Substitutions in a minibinder against Neisseria PrtN

The target is the pyocin activator protein PrtN from Neisseria, or possibly one domain of it.

Target sequence: MPDSAAREKSCKNLKRKNPPQNTQRKSETKVKQMENLPTQQRLLLIYGKTHITLEQAVADWMPHINIERAKRRAKTQTLPWPVISSEDSQKSGLFVSLAAIAEWLDLREQEAQENWKKMNQ

The site is a helical stretch of the target with its flanking loops. N36, Q40, Q41 and L44 through Y47 are helical, while L37, P38, G48, K49 and T50 lie in loops, so that exposed hydrocarbon sits beside polar side chains and accessible backbone.

The starting binder is a helical protein of 68 residues that meets the site mainly through helices 1, 2 and 4.

Starting sequence: SFRRAFRRRFGKNPEAGRELAELFRRQLRPGSRAYRSLRRALRYYRRGDYERFLRELLRVIEAQAAAQ

Backbone model:
């Protein structure tokens, strides 16, 4: 999930001897509090809608796939999320529910944690 | 800020706010303070009082995020 930490990643504290802990404290606290929420609620807070376009879903969650490839996989339902077509036409919009993205994220996180534990025993 | 972004996003789309409230309600214990607050928020929503609905919903979200 994309974190909403400050976008201007200034390198202010790279040239100083002092530890940079004060620059992270406030934003980390807010992020950790929101991370206590279930995934779907967090996504809903981020997007403000129940569904997003396929274009946005790919850009945010599968940026390694270009949109034309994603559209082809949507036709065969081989993306990791079901893709919803507003109509049965080539021009219809394509959408993905945040519920499906949340389920996928939770599964991927669980798999990553299990693999990390296996590799670091 | 988070509060300002929340009001902006869900003010434009109160139905998405309703969906969010239902997700929280299904996951809370019936009878808990948070559950009762969400039921109150959903009553405001049904009356079309989206301002009070979002205010109550935001309060619950912040409390749930702070719980550990």

All structures are computed, and every statement about binding is a prediction drawn from the modeled interface, not a measurement. Each design is made from, and compared with, the best sequence so far, called the template. Substituted positions always belong to the binder.

Design 1. With I to V at position 61, predicted binding improves relative to the starting sequence. This helix 4 residue rests against target L45 both before and after the substitution. Valine keeps the branched, nonpolar character of isoleucine with one carbon fewer and may fit more comfortably, although the unchanged contact does not explain the gain. This design becomes the template.

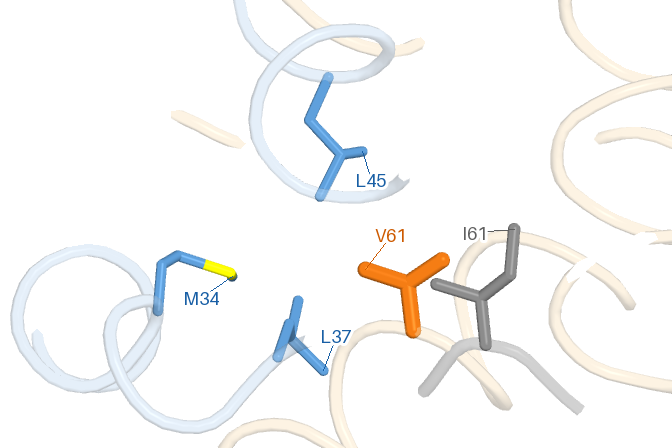
I to V at position 61 near target M34, L37 and L45, with the old side chain in gray, the new one in orange and target residues in blue. These views use one predicted model apiece and draw its polar contacts as dashes; only those that persist from model to model count as bonds in the text.

Design 2. The sequence containing L to F at position 20, F to L at position 24 and Q to N at position 68 is predicted to bind much more loosely. In the template, binder L20 lies against target Q41, L44 and L45, binder F24 covers target L37 and Q41, and the terminal Q68 meets target N36. The variant has no reliable bound position. Swapping the two helix 2 residues preserves composition but moves the aromatic bulk, which may spoil the fit; the individual effects cannot be separated.

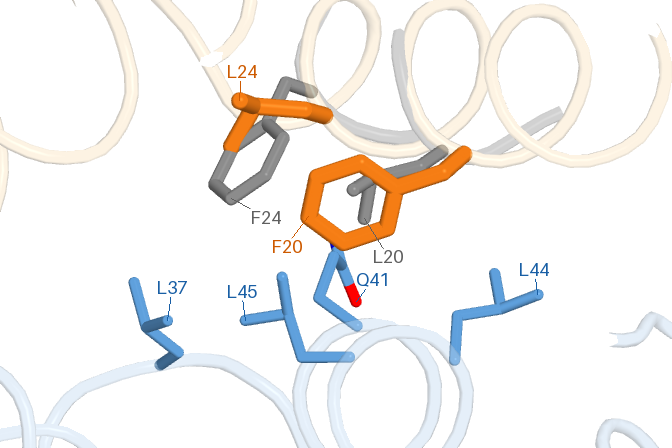
L to F at position 20 and F to L at position 24, with target L37, Q41, L44 and L45.

Design 3. If R to K at position 9, Y to L at position 45 and R to E at position 59 are applied, predicted binding goes up. Like the arginine, binder K9 in helix 1 hydrogen bonds to the backbone of target L45 and I46 and touches G48, though it no longer rests on I46. A positively charged donor suits the carbonyls typically exposed at the end of a helix. Binder positions 45 and 59 have no stable contact with the target in either form. Elsewhere, binder E19 gains a hydrogen bond to target Q40 and binder Q64 reaches target L37, while binder F2 and L20 lose touch with target L45. No single substitution can be credited, and all three enter the template.

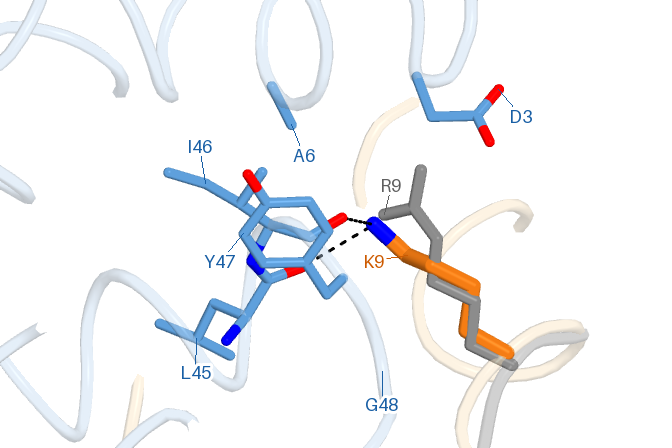
R to K at position 9, with target L45, I46, Y47 and G48.

Design 4. For R to Y at position 7, Q to M at position 64 and A to L at position 65, modeled binding improves. In helix 4, M64 keeps the contact that glutamine made with target L37, and L65 also settles on L37, whereas alanine lay against target Q33. Surrounding an exposed leucine with nonpolar side chains is a plausible source of the gain. Position 7 stays out of steady contact, but its contribution is not tested separately. All three substitutions are carried forward.

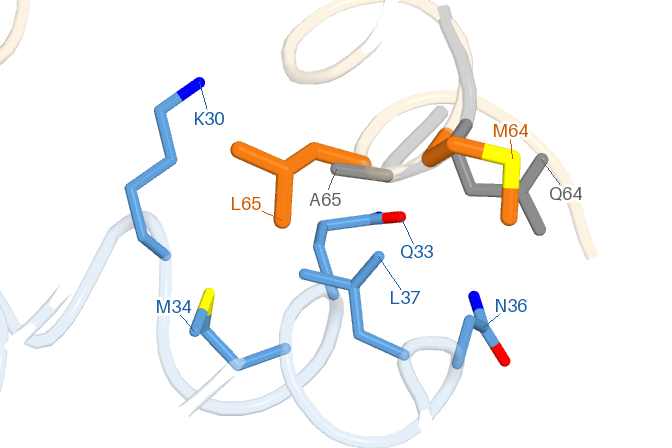
A to L at position 65 and Q to M at position 64, with target Q33, M34, N36 and L37.

Design 5. The sequence containing K to R at position 9, M to Q at position 64 and L to A at position 65 is expected to bind more loosely. These reversions keep the backbone hydrogen bonds from position 9 and add contacts from binder R9 to target I46 and from binder F2 to target M34. However, polar Q64 now faces target L37, and A65 returns to target Q33. The result is consistent with a benefit from nonpolar cover on L37, although position 9 changes too. The template remains design 4.

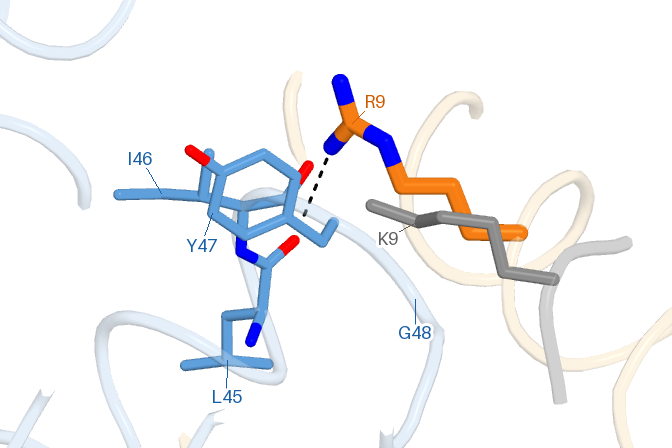
K to R at position 9, with target L45, I46, Y47 and G48.

Design 6. If N to W at position 13, L to N at position 23 and Q to S at position 27 are applied, predicted binding falls sharply. In the template, the loop residue N13 hydrogen bonds to the backbone of target G48. Binder L23 lies along target Q40 and Q41, and binder Q27 touches target P38 and hydrogen bonds to Q41. The variant yields no dependable complex. A bulky ring in the loop, lost nonpolar surface at 23 and a shorter reach at 27 could each contribute.

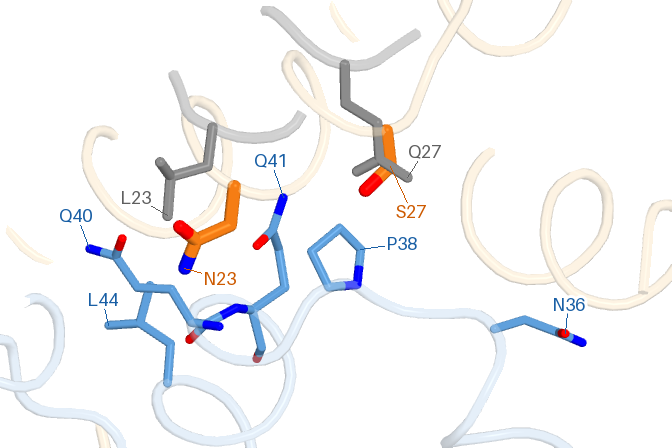
L to N at position 23 and Q to S at position 27, with target P38, Q40 and Q41.

Design 7. With K to L at position 9, N to Y at position 13 and L to I at position 23, predicted binding deteriorates greatly. The model cannot place this binder with confidence. Leucine cannot supply the side-chain hydrogen bonds of K9 to the target backbone at L45 and I46, and tyrosine is unlikely to match the short reach of N13 to target G48. Losing both polar anchors is a likely cause, though isoleucine also alters the shape presented to target Q40 and Q41.

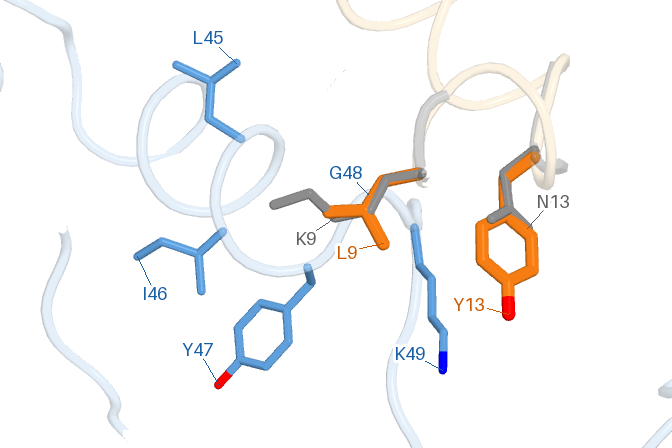
K to L at position 9 and N to Y at position 13, with target L45, I46, G48 and K49.

Design 8. The sequence containing F to Y at position 2, L to Q at position 23 and Q to A at position 68 is predicted to bind far more loosely. Its placement on the target is unresolved. In the template, F2 has no lasting contact and Q68 only grazes target N36, so suspicion falls on position 23, without proof. Target Q40 and Q41 have polar tips but hydrocarbon stems, which leucine may cover better than another glutamine does.

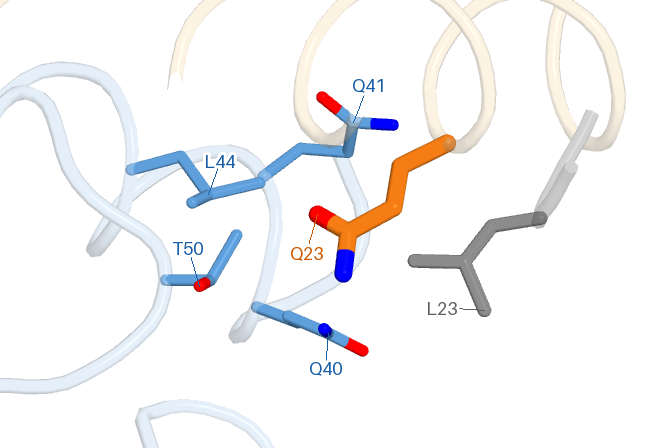
L to Q at position 23, with target Q40, Q41, L44 and T50.

Design 9. If S to A at position 1, F to S at position 2 and Q to S at position 27 are applied, expected binding goes down. Neither N-terminal position engages the target steadily, before or after. S27 loses the contact with target P38 and the hydrogen bond to Q41, which it now only brushes. Serine is probably too short to span the gap, although the other substitutions may share in the loss.

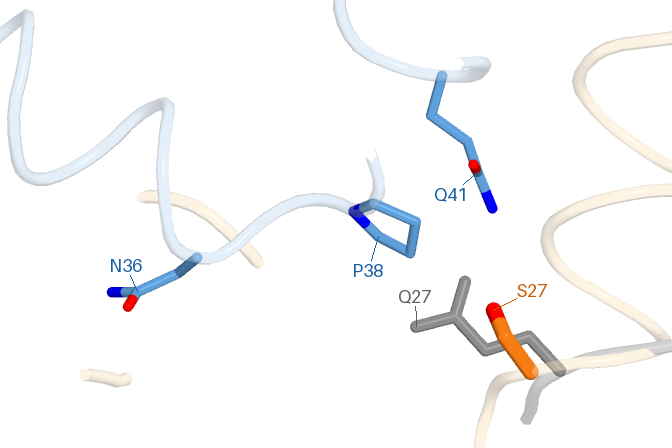
Q to S at position 27, with target N36, P38 and Q41.

Design 10. For L to H at position 20 alone, modeled binding deteriorates severely. The template leucine sits against target Q41 and L44, whereas the histidine variant finds no convincing bound arrangement. A flat, polar ring appears poorly suited to this partly nonpolar surface.

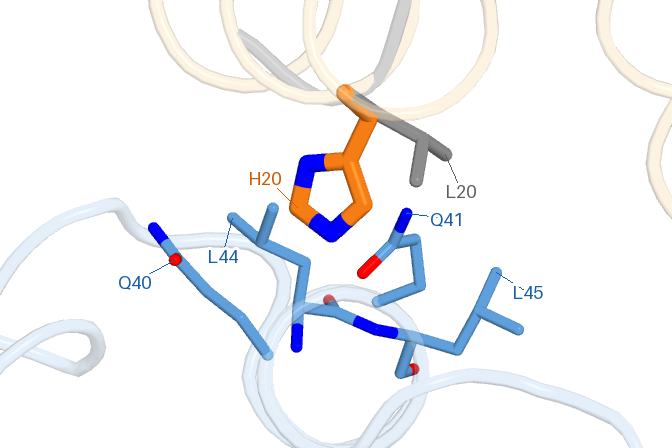
L to H at position 20, with target Q40, Q41, L44 and L45.

Design 11. The sequence containing A to S at position 67 is predicted to bind with about the same tightness. In the C-terminal loop, A67 hydrogen bonds through its backbone to target N36, while S67 makes only a glancing contact there. This peripheral bond seems to contribute little. The template keeps alanine.

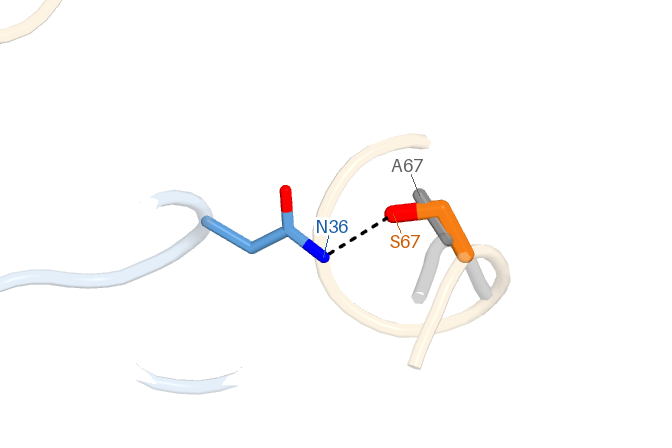
A to S at position 67, with target N36.

Design 12. If L to N at position 23, Q to W at position 27 and M to L at position 64 are applied, predicted binding goes down. The binder shifts on the target. N23 leaves target Q40 and Q41 to touch K49 and hydrogen bond to T50, including its backbone. W27 trades target P38 and Q41 for H51, I84 and F95. Position 64 moves from target L37 to the fringe of T50, and binder F24 loses target Q41. The new contacts apparently do not compensate for those given up around L37 and Q41.

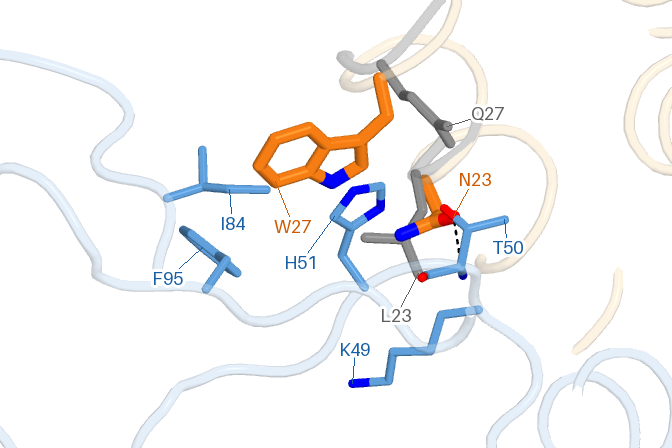
Q to W at position 27 and L to N at position 23, with target K49, T50, H51, I84 and F95.

Design 13. With Q to N at position 27, predicted binding deteriorates. Asparagine retains the amide but is one methylene shorter; it scarcely reaches target P38 and Q41, and the hydrogen bond to Q41 disappears. Together with design 9, this suggests that length matters here as well as polarity.

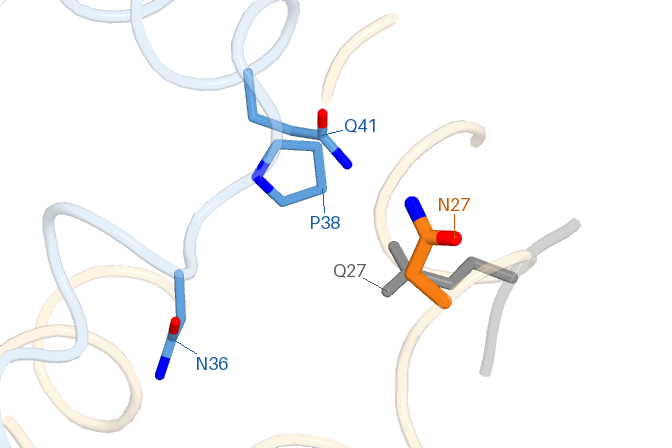
Q to N at position 27, with target N36, P38 and Q41.

Design 14. The sequence containing R to L at position 4, N to M at position 13 and L to G at position 20 is expected to bind much more loosely. No well-defined complex emerges. R4 has no persistent target contact, but methionine removes the amide that bonds to target G48. Glycine removes the side chain covering target Q41 and L44 and may also destabilize helix 2. Either change could account for the loss.

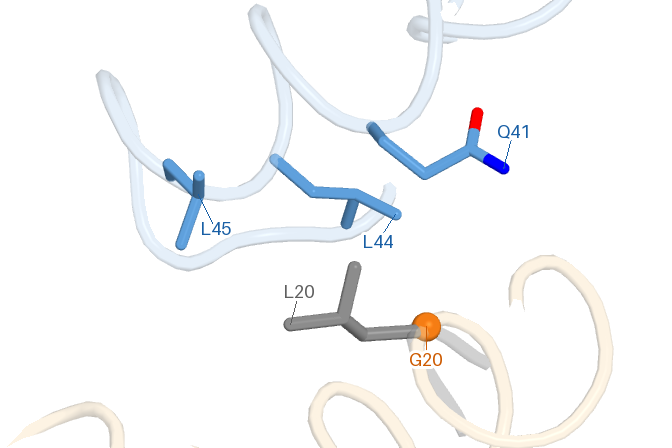
L to G at position 20, with target Q41, L44 and L45.

Design 15. If F to T at position 10 is applied, computed binding drops steeply. In helix 1, F10 lies over target L45 and G48, and with threonine the bound position becomes uncertain. Glycine has no side chain and so lets a broad ring approach closely. The small, polar threonine probably cannot fill that space.

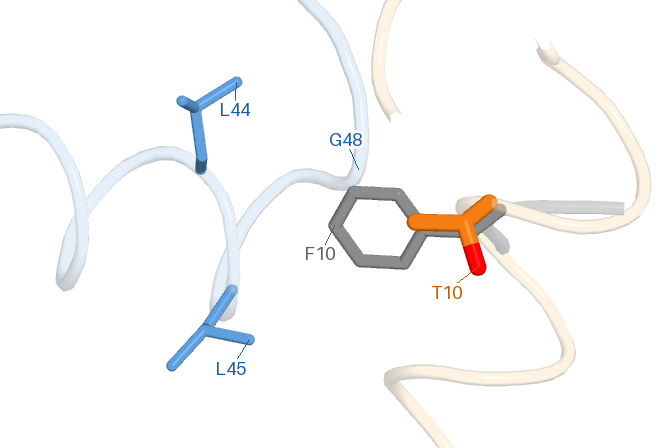
F to T at position 10, with target L44, L45 and G48.

Design 16. For L to I at position 20, predicted binding deteriorates greatly. I20 still contacts target Q41 and L44 and additionally reaches L45, while binder F24 loses target L37. Branching closer to the backbone may disturb how helix 2 sits, but these modest contact changes do not fully explain so large a loss.

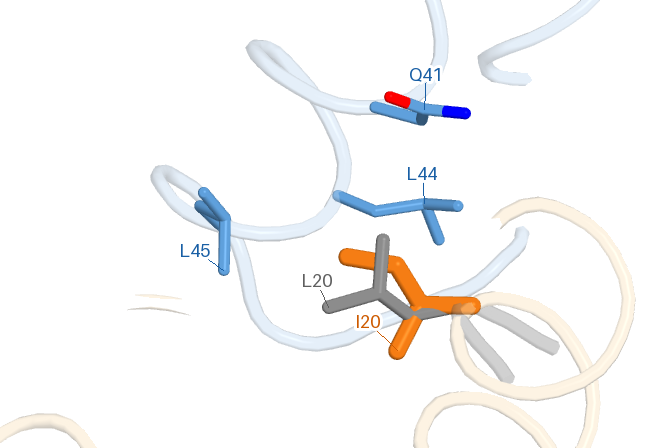
L to I at position 20, with target Q41, L44 and L45.

Design 17. The sequence containing L to N at position 20 is predicted to bind far more loosely. Asparagine resembles leucine in outline but presents an amide to target Q41 and L44, and no credible complex is obtained. With the histidine and isoleucine results, this implies that the position needs both the nonpolar character and the shape of leucine.

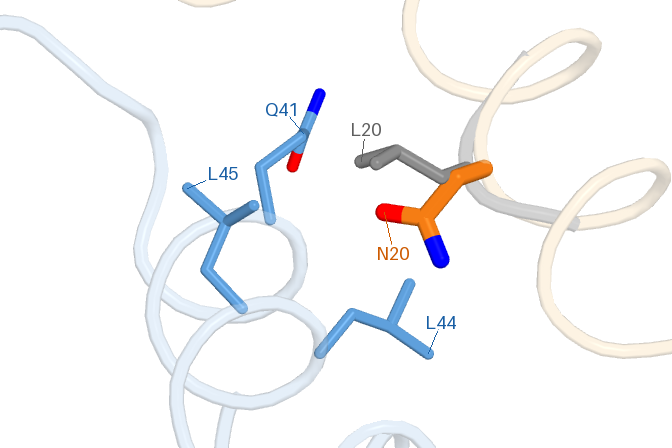
L to N at position 20, with target Q41, L44 and L45.

The best sequence overall is design 4, which has a confidently modeled interface and is predicted to bind far better than the start. It carries Y7, K9, L45, E59, V61, M64 and L65 in place of the original binder residues.

Final sequence: SFRRAFYRKFGKNPEAGRELAELFRRQLRPGSRAYRSLRRALRYLRRGDYERFLRELLEVVEAMLAAQ

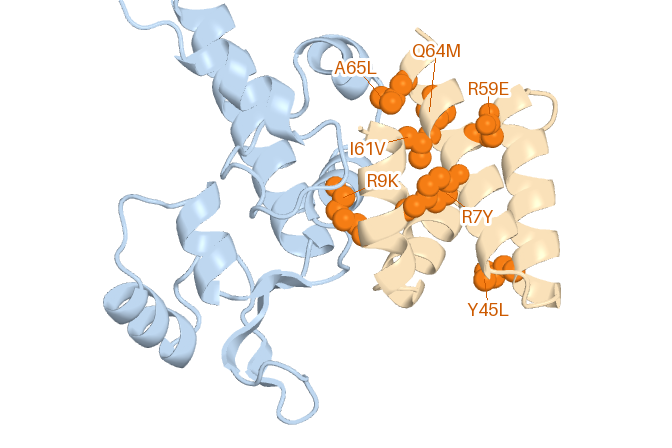
The whole final complex, with the target in pale blue, the binder in pale orange and side chains that differ from the start as orange spheres.

The predictions favor nonpolar cover over the target's exposed leucines. Binder F6, F10 and V61 meet target L45, binder L20 meets target L44 and Q41, and binder F24, M64 and L65 surround target L37. Single substitutions support leucine at 20, phenylalanine over threonine at 10 and valine over isoleucine at 61. The evidence for M64 and L65, and for L23 against target Q40 and Q41, comes only from combined substitutions.

Around this core, the models favor polar side chains with suitable reach: glutamine at 27 for target Q41, lysine or arginine at 9 for the backbone of target L45 and I46, and asparagine at 13 for the backbone of target G48. Positions 9 and 13 are never changed alone, and the bond from binder E19 to target Q40 is untested. Position 67 tolerates serine. The predictions argue against polar or reshaped side chains at 20, a small polar residue at 10 and shorter ones at 27, and, less directly, against polar residues at 23 and large ones at 13.